# Reshaping a minibinder's interface with tomato STIG1

The target was protein STIG1 from Solanum lycopersicum.

Target sequence: SVTNHTYSTTNSYTNVALSARKVVFPPPRQLGKDNSDDDDLICKTCKRLSEHRTCCFNYFCVDLFTNRFNCGSCGLVCIVGTRCCGGICVDIKKDNGNCGKCNNVCSPGQNCSFGLCVSA

Starting binder sequence: DISVETFYRFMELEREVIKLILQLEKKPDKKKIKKLIKLIPELKKYIKDMPEELKDQANFPLKKIKEFLKKQ

Modelled complex:
């Protein structure tokens, strides 16, 4: 088939993020502000705000477990049609372990089709 | 769906909210409380337009504002 994706499964970076590409940085920061002030405060307190939040780009406090634009790693964007489940980009229309939504596991003998567990 | 640019504009707004709350936790300031409250309508606009999978992220700063104001 010619519908094969250009997954980066063989790059030195990741073996588990089959539905992801390392692509996009946030817009450039606005100049004219010293990062040693309030910006440091946000990053220093990031973990207090939420267990799964991490300071990305020394600036944004991001939840890596659910954020499609920073899934499992800062700047790792899930491709369109996929969702960030526990820090992994998954295709909820086909993934038997995350069918239709994160952590919705299809029963044995079923497969995920168009986001619904259906008998095979 | 939203663009990456729109998402990060929201994140800048979240940063401003969190910064104000952290500063207010150290030192009460009526001007900062007014500024924080003035951000609520803009936050609600972002929440309305966020895709379902990003609604938790979008609601986070508003949730923190409500928690802060409840303690006052």
């Amino acid at each position: 088939s010619v519908t094969n994706h250009t997954y980066s499964t063989t790059n030195s970076y990741t073996n588990v993020a089959l539905s992801a590409r390392k692509v996009v940085f946030p817009p450039p920061r606005q100049l004219g502000k010293d990062n040693s002030d309030d910006d440091d405060l946000i990053c220093k307190t990031c973990k207090r705000l939420s267990e799964h939040r991490t300071c990305c780009f020394n600036y944004f406090c991001v939840d890596l477990f659910t954020n499609r634009f920073n899934c499992g790693s800062c700047g790792l964007v899930c491709i369109v049609g996929t969702r960030c489940c526990g820090g992994i980009c998954v295709d909820i229309k086909k993934d038997n372990g995350n069918c239709g939504k994160c952590n919705n596991v299809c029963s044995p003998g079923q497969n995920c089709s168009f986001g619904l567990c259906v008998s095979a | 769906d939203i663009s990456v640019e729109t998402f990060y504009r929201f994140m800048e707004l979240e940063r401003e909210v969190i910064k104000l709350i952290l500063q207010l936790e150290k030192k009460p300031d009526k001007k900062k409380i007014k500024k924080l409250i003035k951000l609520i309508p803009e936050l609600k606009k972002y929440i309305k337009d966020m895709p379902e999978e990003l609604k938790d992220q979008a609601n986070f700063p508003l949730k923190k504002i409500k928690e802060f104001l409840k303690k006052q």

All structures and binding changes described here were predicted by computation, not observed in experiments.

## Along the first helix

The first mutant was V4F+I18W, both in the binder's first helix, where V4 rested on target F69 and I18 on target L49. In the prediction, the pair appeared to impair binding, so the starting design remained the running best. F4 additionally reached target F25 and P27, and W18 stayed on L49, but hydrogen bonds to target N67 and N70 disappeared. The larger rings may have shifted the binder, though neither could be blamed alone.

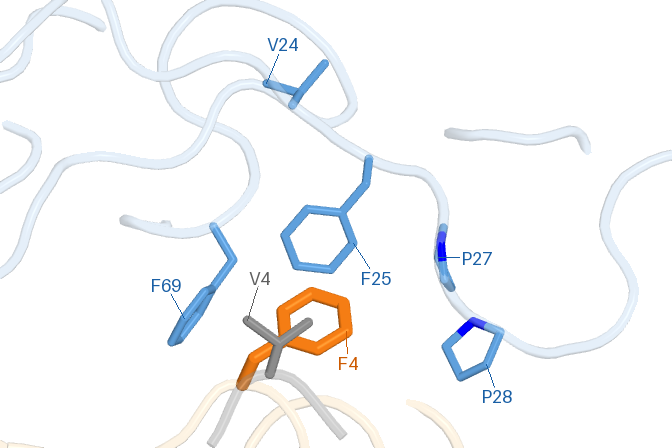
V4F is shown near target F25, P27 and F69, with the old side chain gray, the new one orange and target residues blue. These views use one predicted model apiece and draw its polar contacts as dashes; a bond that most other predictions lack is treated as absent in the text.

In S3L+E14D+E25Y, binder E14 had formed a salt bridge with target R53, loop residue S3 had only grazed target F69, and E25 had no lasting partner. The computed result for binding was a loss relative to the running best. D14 kept the bridge, L3 and Y25 made no stable contact, and binder F60 left target L49. Reaching R53 with a shorter acid may have strained neighbouring packing.

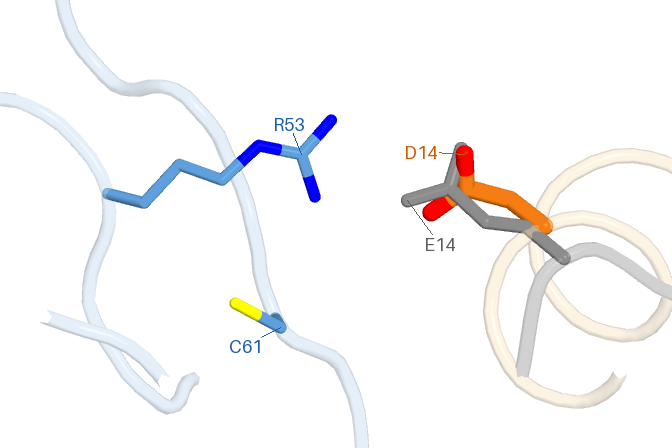
E14D is shown beside target R53 and C61.

L22R+E25A+P41K replaced a first-helix leucine lying against target L41 and T45, along with two binder residues that lacked steady target contacts. This mutant was predicted to perform worse than the running best. R22 formed a salt bridge with target D38 and kept L41 but lost T45, while binder A25 and K41 stayed unengaged. The new charge pair possibly failed to repay the lost nonpolar packing, although the other mutations could also have mattered.

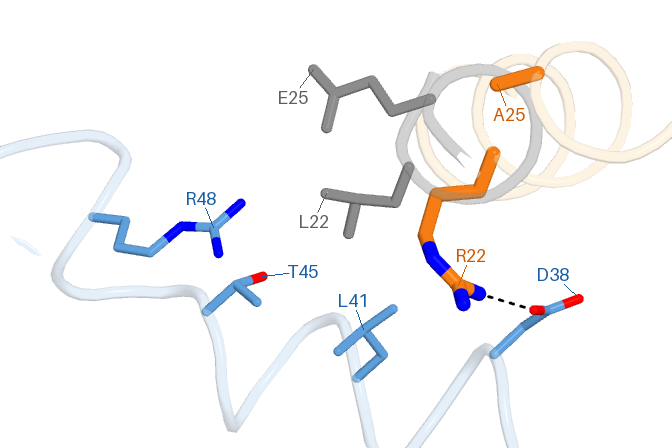
L22R and E25A are shown with target D38, L41, T45 and R48.

## The third helix

Q57I+F60W altered the binder's third helix, where Q57 hydrogen-bonded to target N67 and F60 lay against target L49 and R53. Incorporating the pair boosted predicted affinity, and it became the running best. I57 traded the hydrogen bond for packing against target T66, and W60 kept the phenylalanine's partners. A broader ring plausibly covered the leucine and arginine better, but this mutant alone could not divide the credit.

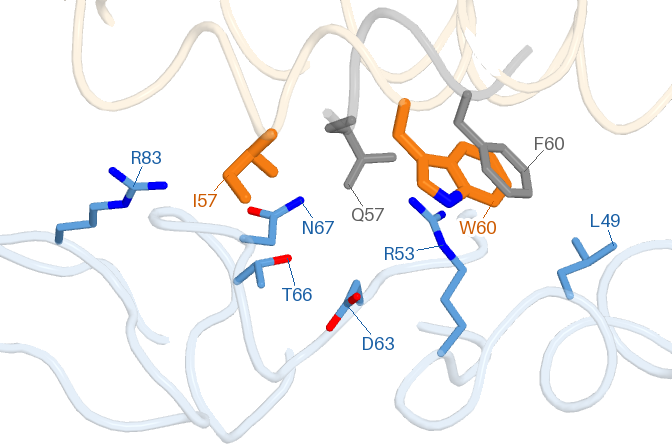
Q57I and F60W are shown with target L49, R53, T66 and N67.

## Around the target's aromatic residues

E12M removed a first-helix glutamate that hydrogen-bonded to target Y59 and leaned on target Y59 and F60. The mutant's modelled affinity probably sank below the running best. M12 touched both rings and added target P28, but the bond to Y59 was gone, as was the one from binder Y8 to target N70. The added nonpolar contact apparently did not make up for these losses.

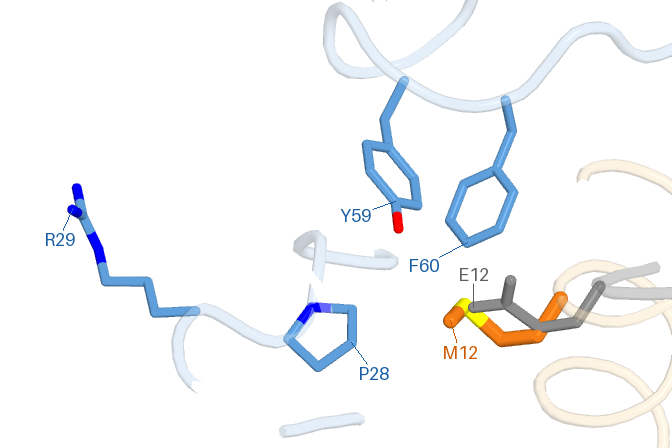
E12M is shown among target P28, Y59 and F60.

Y8K+W60Y changed aromatics on two binder helices. Y8 had touched target F60 and hydrogen-bonded to target N70, while W60 had covered target L49 and R53. The pair appeared to impair predicted binding severely. No reliable bound arrangement emerged, so the new contacts could not be read. Placing a flexible, charged lysine against an aromatic surface was one plausible cause, and the smaller ring at position 60 was another.

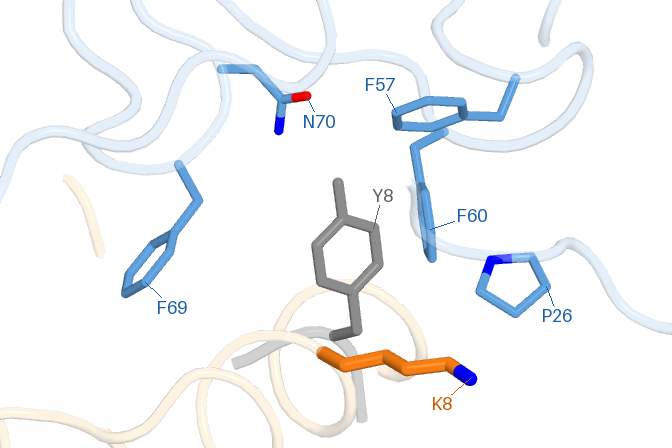
Y8K is shown with target P26, F60, F69 and N70.

R15W replaced an arginine midway along the first helix. It had formed a salt bridge with target D39, lain against target I42 and Y59, and hydrogen-bonded to the Y59 backbone. When binding was computed, the result was a large loss relative to the running best, and the binder could not be placed with confidence. Tryptophan has neither arginine's charge nor its flexible reach, so this lone mutation likely removed an anchor.

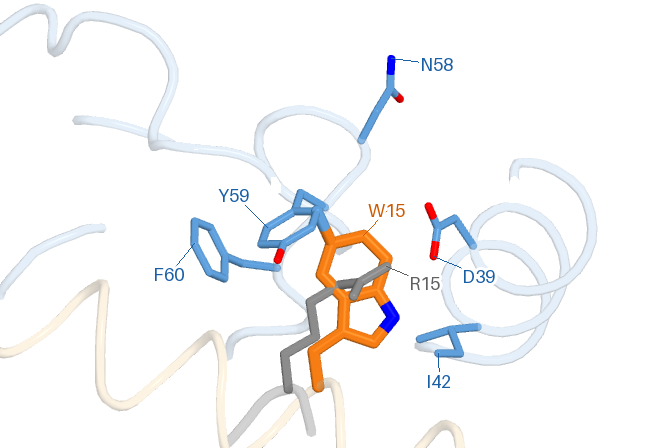
R15W is shown with target D39, I42 and Y59.

## The loop before the third helix

E53D shortened a binder loop residue that, in the running best, only rested against target R83. Against the target, the mutant was predicted to perform slightly better, and it was carried forward. D53 kept R83 and added packing and a salt bridge with target R68, while binder L54 regained target F69. The shorter acid may have seated the loop more comfortably beside these arginines.

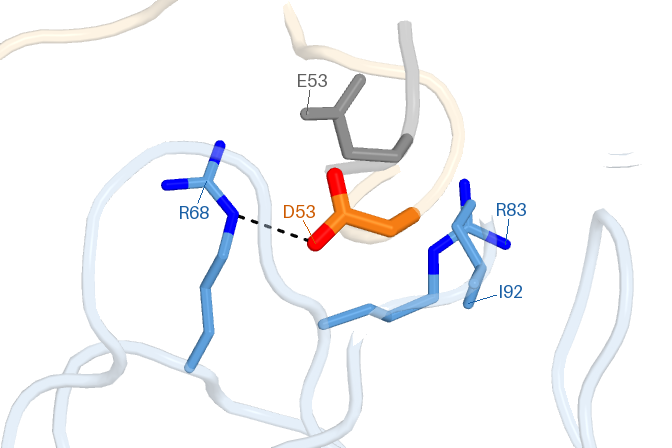
E53D is shown beside target R68 and R83.

## The nonpolar faces of the helices

In V4I+E12I+L43V, binder V4 had touched target F25 and F69, E12 had held target Y59 and F60, and second-helix L43 had no regular target contact. Incorporating all three raised predicted affinity, giving a new running best. I4 extended to target V23, I12 lay on target P28 and F60, and V43 remained unengaged. The hydrogen bond from E12 to target Y59 vanished, but binder R15 gained one to that residue. Fuller packing at position 4 may have helped, although no mutation was isolated.

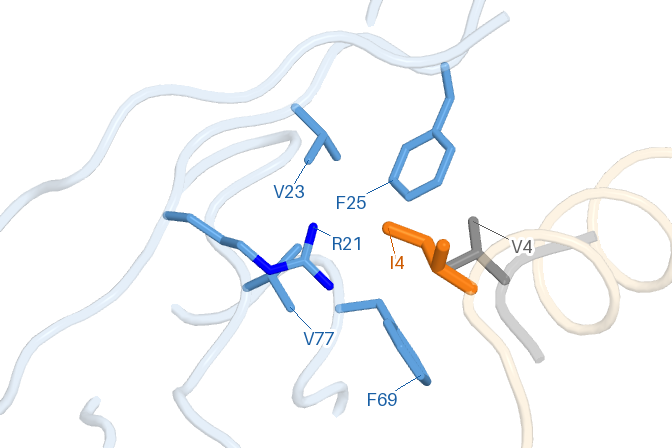
V4I is shown with target V23, F25 and F69.

I4L+M11V+I57H changed three packing residues of the binder. I4 had touched target V23, F25 and F69, M11 had met target F25 and F60, and I57 had met target D63 and N67. Modelled affinity probably fell far below the running best. L4 lost V23, and V11 exchanged F25 for target Y59. H57 hydrogen-bonded to target N67 and, through its backbone, to target R53. Binder Y8 also left F25, suggesting that the new polar contacts could not offset a loosened nonpolar patch.

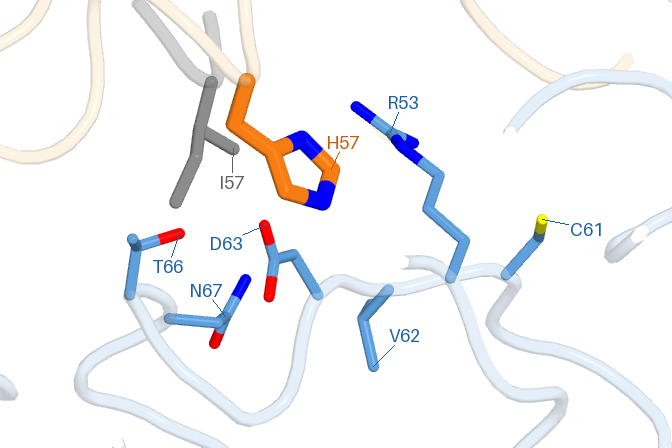
I57H is shown with target R53, V62, D63 and N67.

I12W enlarged the first-helix residue sitting on target P28 and F60. The mutation appeared to weaken computed binding. W12 met target Q30, Y59 and F60 but left P28, while binder I4 lost target V23 and Y8 shifted off target F25. The bulky ring may have displaced the start of the helix.

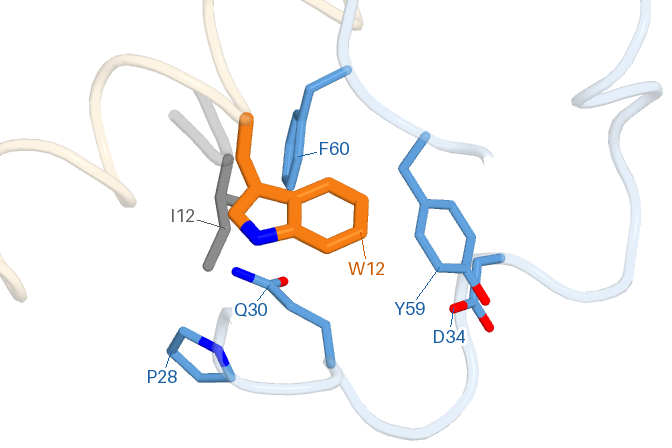
I12W is shown with target P28, Q30, Y59 and F60.

W60F restored the original third-helix residue where tryptophan covered target L49, S50 and R53. The predicted result for binding was a loss relative to the running best. Phenylalanine touched the same residues, so its partners alone did not explain the difference, although distant contacts with target V23 and P26 were lost. This reversal supported a contribution from tryptophan itself, perhaps through its larger surface.

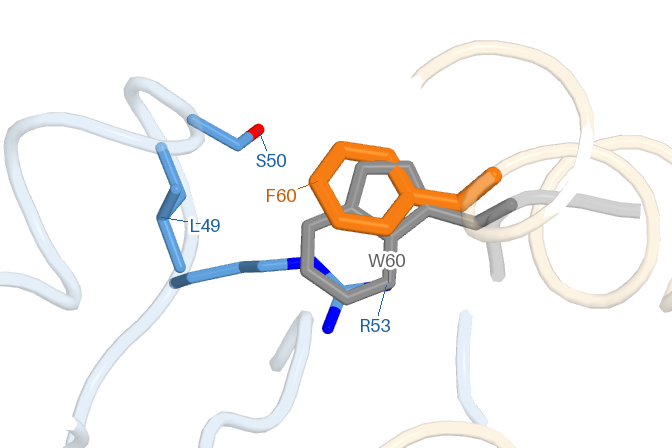
W60F is shown against target L49, S50 and R53.

I12M put a flexible chain in place of the branched binder residue on target P28 and F60. The mutant was predicted to perform on par with the running best, and I12 was retained. M12 kept target F60 and swapped P28 for Y59, apparently an even trade. Since methionine had earlier fared worse than glutamate, this tie cast doubt on E12I as the source of the gain from V4I+E12I+L43V, though the backgrounds differed.

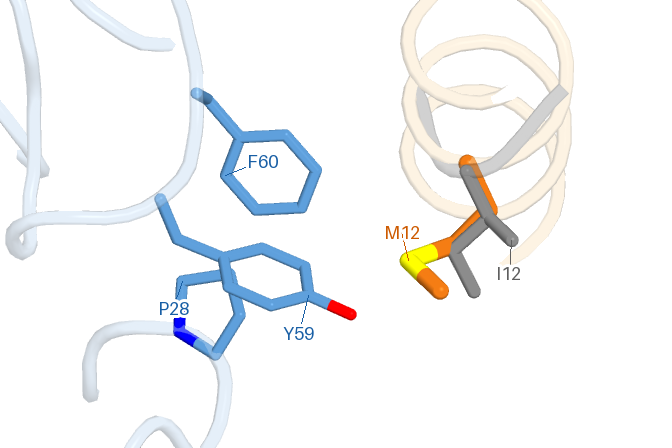
I12M is shown with target P28, Y59 and F60.

I4F+M11W+I12W put aromatic rings at three first-helix positions that together had covered target V23, F25, P28, F60 and F69. Incorporating them sharply reduced predicted affinity. W11 added target V62 and N70, and W12 added target Y59, but F4 did not reach V23. Binder I2 lost target F69, and Y8 lost both target F25 and its hydrogen bond to the target P26 backbone. The combined bulk probably pushed the helix out of its earlier fit.

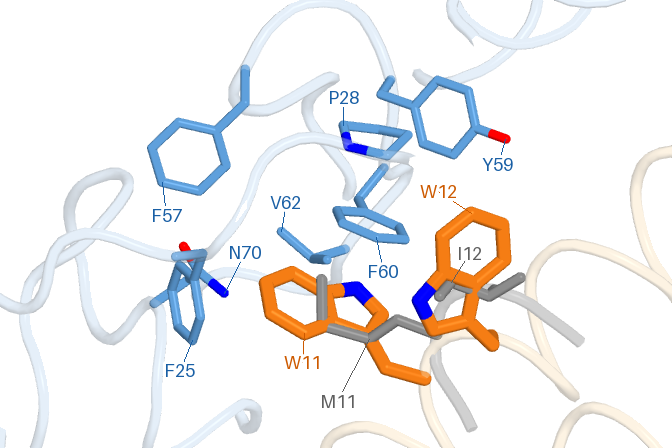
M11W and I12W are shown with target F25, P28, Y59, F60, V62 and N70.

## The whole interface

The best design overall carried V4I+E12I+L43V+E53D+Q57I+F60W and was predicted to bind far better than the start, with a confidently modelled interface.

Final binder sequence: DISIETFYRFMILEREVIKLILQLEKKPDKKKIKKLIKLIPEVKKYIKDMPEDLKDIANWPLKKIKEFLKKQ

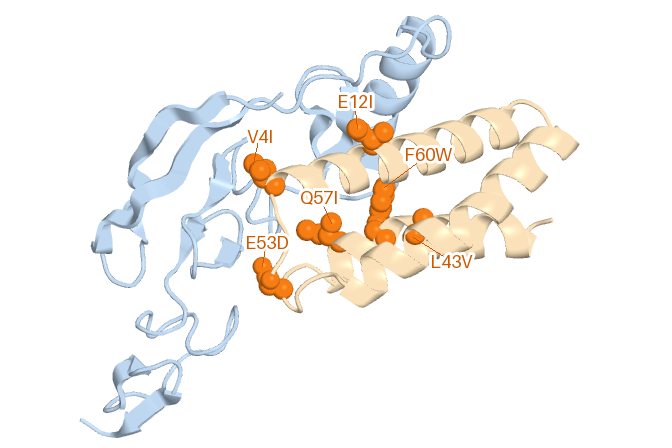
The final complex is shown with the target pale blue, the binder pale orange and side chains that differ from the start as orange spheres.

The predictions favored a first helix with medium-sized nonpolar residues, I4 and M11, and aromatic F7 and Y8 across the surface formed by target V23, F25, F60 and F69. Binder position 12 accepted isoleucine or methionine about equally, with neither shown to beat glutamate. Further along, the clearest single requirement was R15, pairing with target D39 and hydrogen-bonding to target Y59. Binder E14 beside target R53, and L22 on target L41, also seemed worth keeping, though each was changed only alongside other mutations.

Beyond that helix, the predictions favored tryptophan at binder position 60 over target L49, S50 and R53 and, slightly, aspartate at binder position 53 beside target R68 and R83. Binder I57 and V43 were carried along without separate evidence of benefit. The changes to avoid were removing R15, placing tryptophan at position 12 or crowding the first helix with large rings, and, less certainly, replacing Y8 with a charged residue or shortening M11. New contacts often brought no predicted gain when established ones were lost elsewhere.